# Nanobody edits at a helix and strand of 3-oxoacyl-ACP reductase

A tryptophan, the only one in the target chain, marked the site where a designed nanobody (VHH) was modelled on 3-oxoacyl-ACP reductase. It lay on a strand with helical surface on either side. All structures and binding effects described here came from computation, and none was measured in an experiment.

Target sequence: MLPPKTVVISGGSKGLGAAMISAFLNKGYRVATFSRQSNGFITQQQLSNTNFFYWESVDANDLSKIKSFVNNVNSKFGHIDILINNIARLAEGLLVFSSDNEIISLLNTNILAPIILTRECSKSMLKRNTGVILNVSSINAIKGHKGVSLYSATKAALDGMTRSLAREFGPANIRINSLVPGFFDSDMVSYLSENRRKQILKRTPIGRLSKIEEISKVALFICSEEAAFITGQNIVVDGGISC

Starting nanobody, numbered sequentially rather than by an antibody scheme: EVQLVESGGGLVQAGGSLRLFCAASGFTFKHYTDAWLRQAPGKRREWVADIDSGGRTEYADSVKDRFTISRDNAKNTVSLQMNSLKPEDTAIYFCARIAYERVPSNGSPRNVAGYWGQGTQVTVSS

In the starting design, the nanobody's framework, CDR2 and early CDR3 met the target helix spanning Gly40 to Ser48. The rest of CDR3 followed the target strand from Tyr54 to Ser57 and reached Lys65 and Ser68 on another helix. Each variant was compared with the baseline, meaning the best design up to that point.

## Asn106Ser

The edit shortened CDR3 Asn106, which rested against target Lys65 and hydrogen-bonded to Ser68. The variant underperformed the starting design in silico and was dropped. No reliable pose emerged, but serine may have been too short to reach both helix residues.

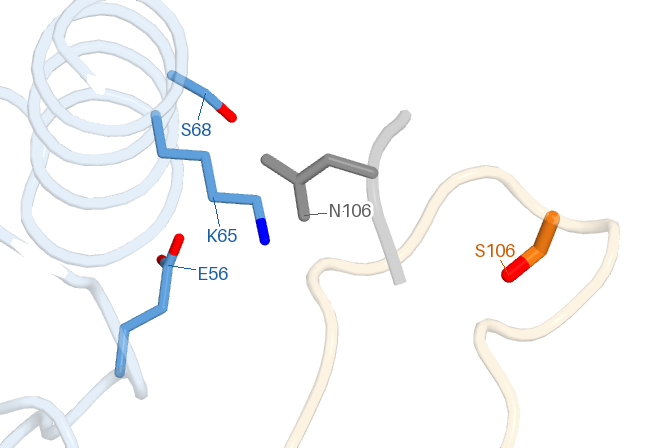
Asn106Ser is laid onto the baseline pose near target Glu56, Lys65 and Ser68, with the old side chain gray, the new one orange and target residues blue. In every panel, a dashed line is a polar contact in that particular model; the text counts only contacts that most of the models share.

## Ile98Val

Early in CDR3, Ile98 lay against Thr43, Gln46 and Leu47 of the target helix. Trimming it to valine was predicted to improve binding greatly, and this variant became the baseline.

Val98 still touched target Gln46 and Leu47 but no longer Thr43, and nanobody Glu58 gained a hydrogen bond to the backbone of target Gly40. In the framework, Leu37 lost contact with target Leu47, while Trp47 lost its packing against target Thr43 and its backbone hydrogen bond to Gln44. The smaller side chain may have let the nanobody settle differently on the helix, although the contacts alone did not explain so large a gain.

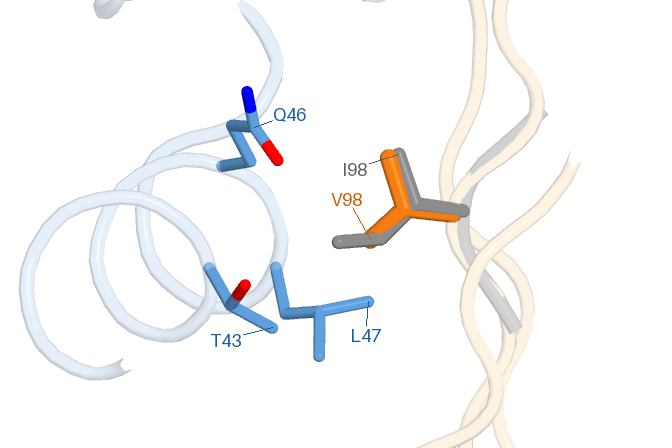
Ile98Val is shown with target Thr43, Gln46 and Leu47.

## Arg56Tyr

Tyrosine replaced CDR2 Arg56, which had hydrogen-bonded to target Gln37 in the starting design but made no persistent contact in the Val98 baseline. The edit was predicted to impair binding and was not kept. Tyrosine found no lasting partner either, so direct contacts left the result unexplained.

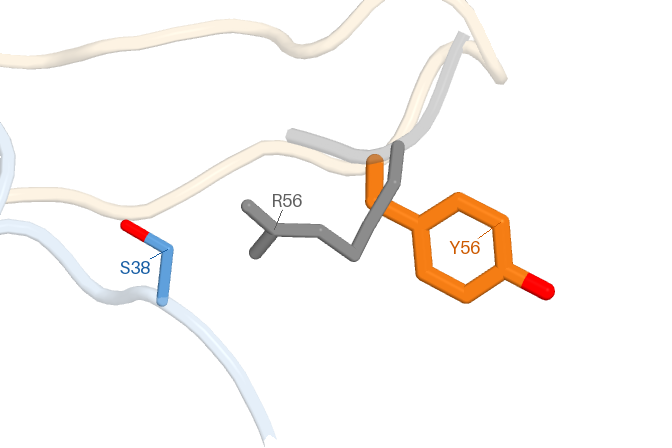
Arg56Tyr is shown near target Ser38.

## Arg110Ser

Arg110 in CDR3 lay across Tyr54 and Glu56 of the target strand. With serine in its place, the nanobody underperformed the baseline in silico by a wide margin. Its position on the target was uncertain. Serine probably lacked both the reach to cover the tyrosine ring and the positive charge to complement the glutamate.

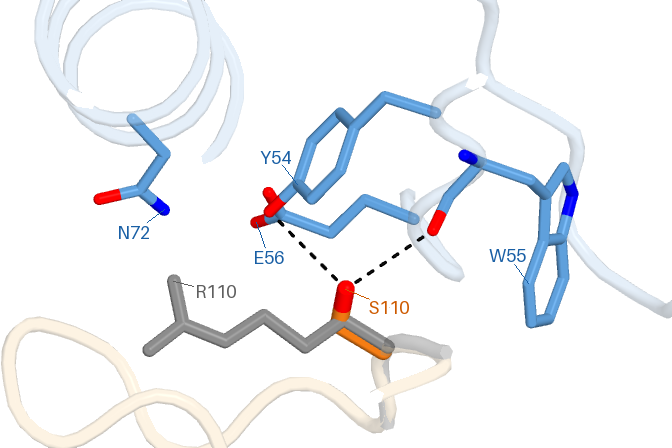
Arg110Ser is shown with target Tyr54, Trp55, Glu56 and Asn72.

## Asn106Glu

This variant put a longer, acidic side chain where nanobody Asn106 met target Lys65 and Ser68. It was predicted to impair binding severely, so asparagine stayed. The complex could not be modelled with confidence. Although glutamate can pair with lysine, it may have fitted poorly here or been repelled by nearby target Glu56.

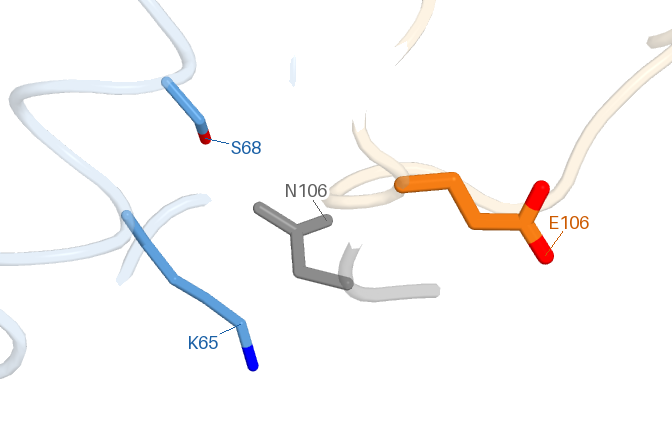
Asn106Glu is shown beside target Lys65 and Ser68.

## Arg110Tyr

An aromatic ring replaced the nanobody arginine that covered target Tyr54 and Glu56. In silico, the variant heavily underperformed the baseline. It gave no dependable pose, but a rigid, neutral ring was plausibly a poor substitute for a flexible, charged chain next to an acidic residue.

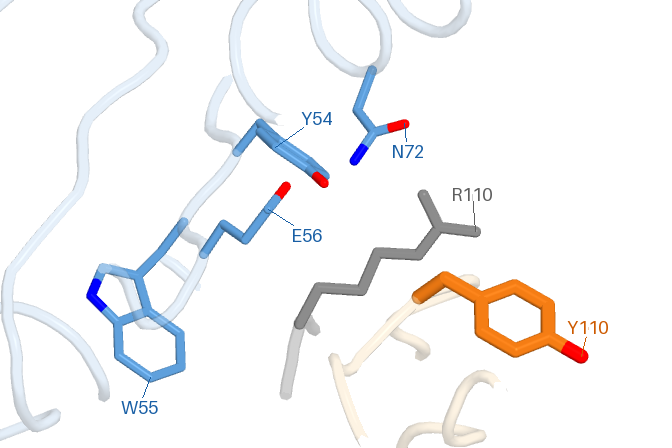
Arg110Tyr is laid onto the baseline pose with target Tyr54, Trp55, Glu56 and Asn72.

## Ser105Arg

Ser105 in CDR3, which only grazed target Ser68 in this baseline, was changed to arginine. The edit was predicted to impair binding sharply and was discarded. No clear binding arrangement was found. A long, charged side chain may have crowded the helix or sat unfavorably close to target Lys65.

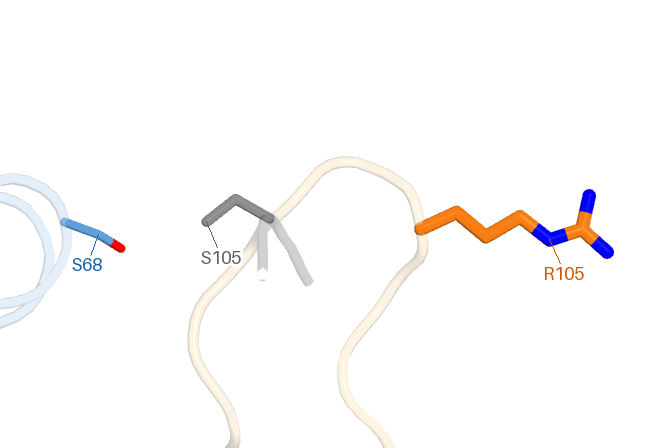
Ser105Arg is overlaid on the baseline pose beside target Ser68.

## Arg110Trp

Tryptophan brought a larger ring system to the spot where nanobody Arg110 contacted target Tyr54 and Glu56. This variant greatly underperformed in silico, and arginine remained. With no trustworthy pose, the cause could only be inferred: added aromatic surface apparently did not replace arginine's combination of reach, flexibility and charge.

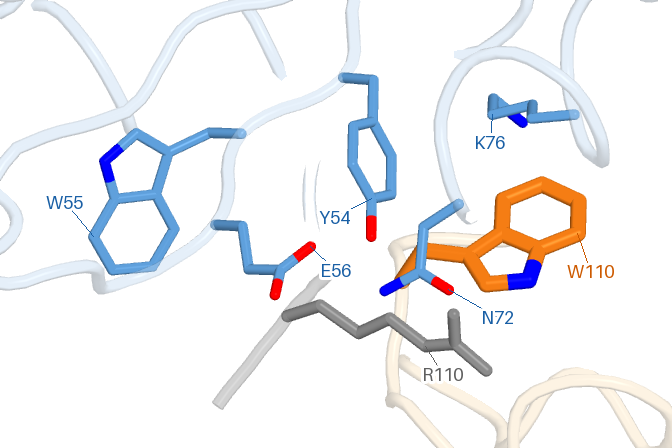
Arg110Trp is shown with target Tyr54, Trp55, Glu56, Asn72 and Lys76.

## Thr33Tyr

In CDR1, Thr33 made only glancing contact with target Thr43. Enlarging it to tyrosine was predicted to impair binding strongly, leaving the baseline unchanged. The variant could not be placed reliably, possibly because the gap beside the helix was too narrow for the ring.

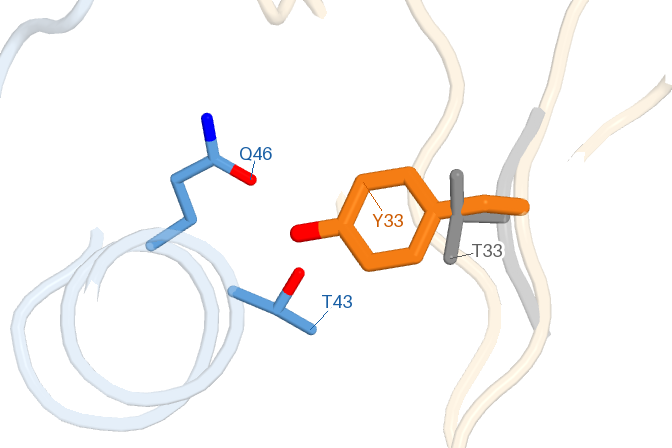
Thr33Tyr is superimposed on the baseline pose near target Thr43 and Gln46.

## Tyr100Phe

This edit removed the hydroxyl from CDR3 Tyr100, a residue that hydrogen-bonded to target Gln46 and nestled against both Gln46 and Trp55. The variant underperformed in silico and was set aside.

Phe100 kept the contact with target Trp55 but lost Gln46 entirely. Nanobody Asn111 also lost its hydrogen bond to the Trp55 backbone, although nanobody Ser105 gained one to target Ser68. The hydroxyl probably helped the ring bridge helix and strand, steadying the neighboring part of CDR3.

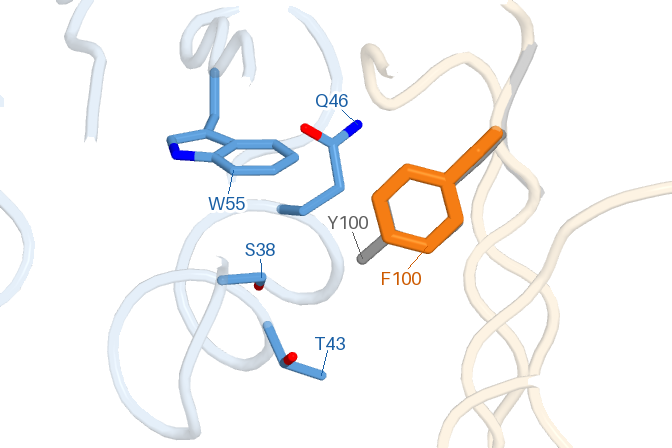
Tyr100Phe is shown among target Ser38, Thr43, Gln46 and Trp55.

## Asn111Gln

Asn111 in CDR3 leaned on target Gln46 and hydrogen-bonded to the backbone of Trp55. Glutamine, with the same amide on a longer stem, was predicted to impair binding severely and was not retained. The pose was unresolved. Because a strand backbone has little freedom to move toward a partner, the extra methylene may have carried the amide out of bonding position.

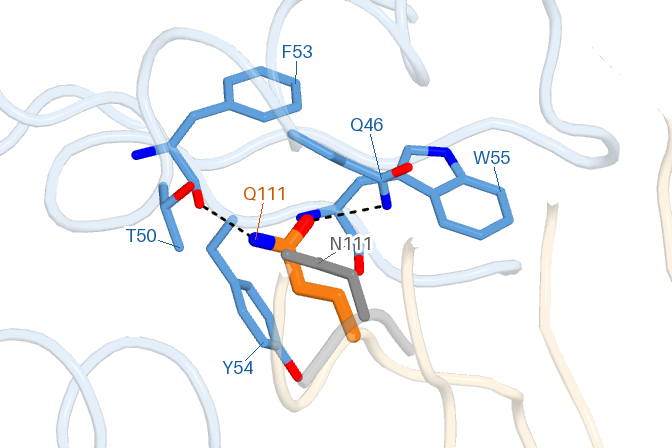
Asn111Gln is shown with target Gln46, Thr50, Phe53, Tyr54 and Trp55.

## Pro109Leu

Leucine replaced CDR3 Pro109, which sat against target Ser57 and shared a backbone-to-backbone hydrogen bond with it. The variant far outperformed the baseline in silico, so Leu109 was carried forward alongside Val98.

Leu109 kept that bond, and its backbone made a further hydrogen bond to Ser57 in place of the packing. Nanobody Ser105 gained a hydrogen bond to target Ser68. Nanobody Ser108 came against target Glu56 and gave up a hydrogen bond to Lys65, while nanobody Arg110 lost contact with Glu56. Proline has no backbone NH and restricts the chain, so the gain plausibly came from freeing the loop to pair with the strand, more than from leucine's side chain.

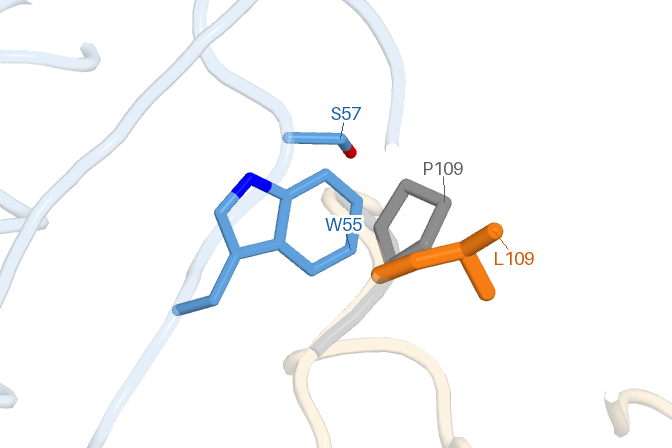
Pro109Leu is shown beside target Trp55 and Ser57.

## Thr33His

Histidine was substituted for CDR1 Thr33, which still only brushed target Thr43. Against the Val98 and Leu109 baseline, the variant underperformed in silico and was dropped.

His33 nevertheless touched target Ser38 and hydrogen-bonded to Thr43, and nanobody Tyr100 gained a hydrogen bond to Ser38. These added contacts did not account for the decline. As with tyrosine, fitting a ring here may have cost more than it returned.

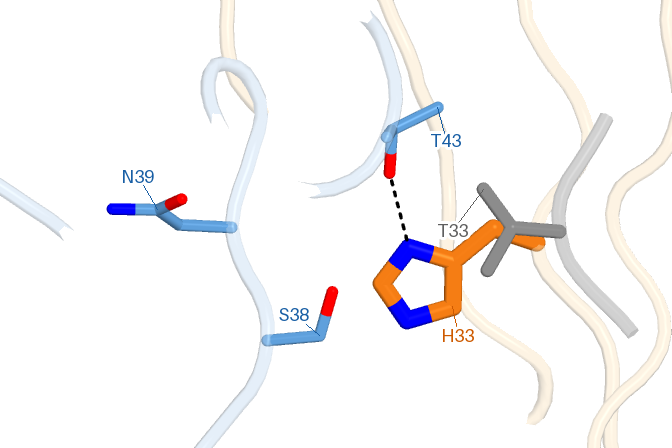
Thr33His is shown with target Ser38, Asn39 and Thr43.

## Arg110Gly

Glycine removed the side chain of nanobody Arg110, which by now rested only on target Tyr54. The edit was predicted to impair binding greatly, and the baseline stood. No convincing pose was obtained. Losing the cover over Tyr54 and the charge near Glu56 probably mattered, and glycine may also have loosened the loop.

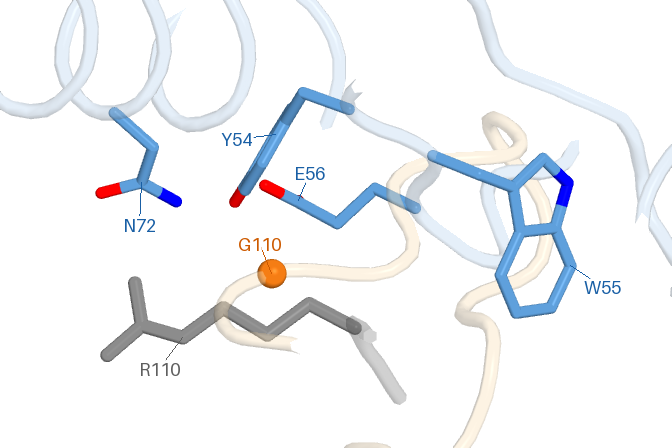
Arg110Gly is laid onto the baseline pose with target Tyr54, Trp55, Glu56 and Asn72.

## Ser108Thr

This edit added a methyl group to CDR3 Ser108, which contacted target Glu56 and hydrogen-bonded to the backbone of Ser57. Predicted binding was essentially unchanged, and serine was kept.

Thr108 hydrogen-bonded to target Glu56 instead and packed against Glu56, Ser57 and Lys65. Meanwhile, nanobody Val103 lost its contact with Glu56, and nanobody Ser105 lost its bond to target Ser68. The gains and losses appeared to cancel.

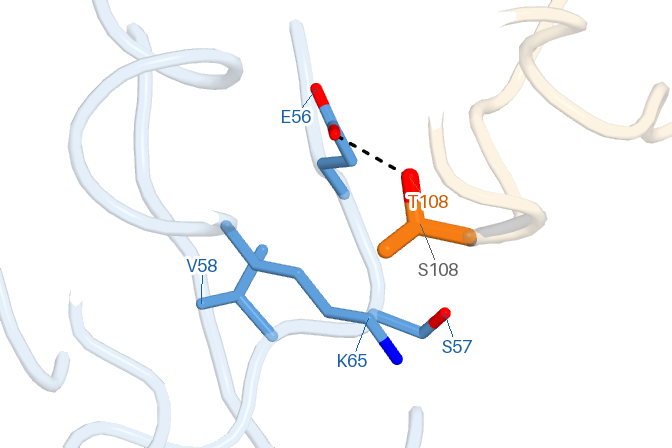
Ser108Thr is shown with target Glu56, Ser57, Val58 and Lys65.

## Ile98Val with Pro109Leu

The best design overall carried Ile98Val and Pro109Leu. It far outperformed the starting nanobody in silico, and its interface was modelled with confidence.

Final sequence: EVQLVESGGGLVQAGGSLRLFCAASGFTFKHYTDAWLRQAPGKRREWVADIDSGGRTEYADSVKDRFTISRDNAKNTVSLQMNSLKPEDTAIYFCARVAYERVPSNGSLRNVAGYWGQGTQVTVSS

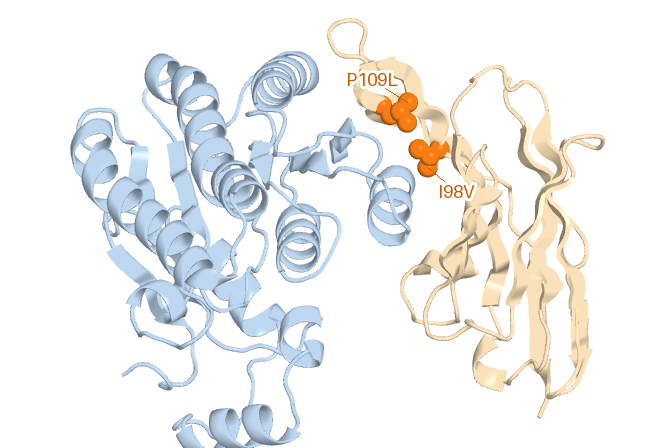
The whole final complex is shown with the target pale blue, the nanobody pale orange and the Ile98Val and Pro109Leu side chains as orange spheres.

## What the predictions favored

Against the target helix from Gly40 to Ser48, the predictions favored compact hydrophobic packing edged by hydrogen bonds. Nanobody Ala96, Val98 and Trp116 gathered around target Leu47, with valine preferred to isoleucine at 98. Nanobody Trp47, Asp50 and Glu58 met the helix's earlier turns, though they were never varied.

Along the target strand, the preferred CDR3 had a backbone free to bond with Ser57, as with leucine at 109. It also had tyrosine at 100 to link target Gln46 and Trp55, arginine at 110 over target Tyr54, and the short amide of asparagine at 111 to meet the backbone of target Phe53 and Trp55. Small polar residues suited the approach to target Lys65 and Ser68: serine at 105, asparagine at 106, and either serine or threonine at 108.

On the nanobody, the predictions argued against rings at 33, tyrosine at 56, losing the hydroxyl at 100, arginine at 105, serine or glutamate at 106, a longer amide at 111, and small or aromatic replacements for Arg110.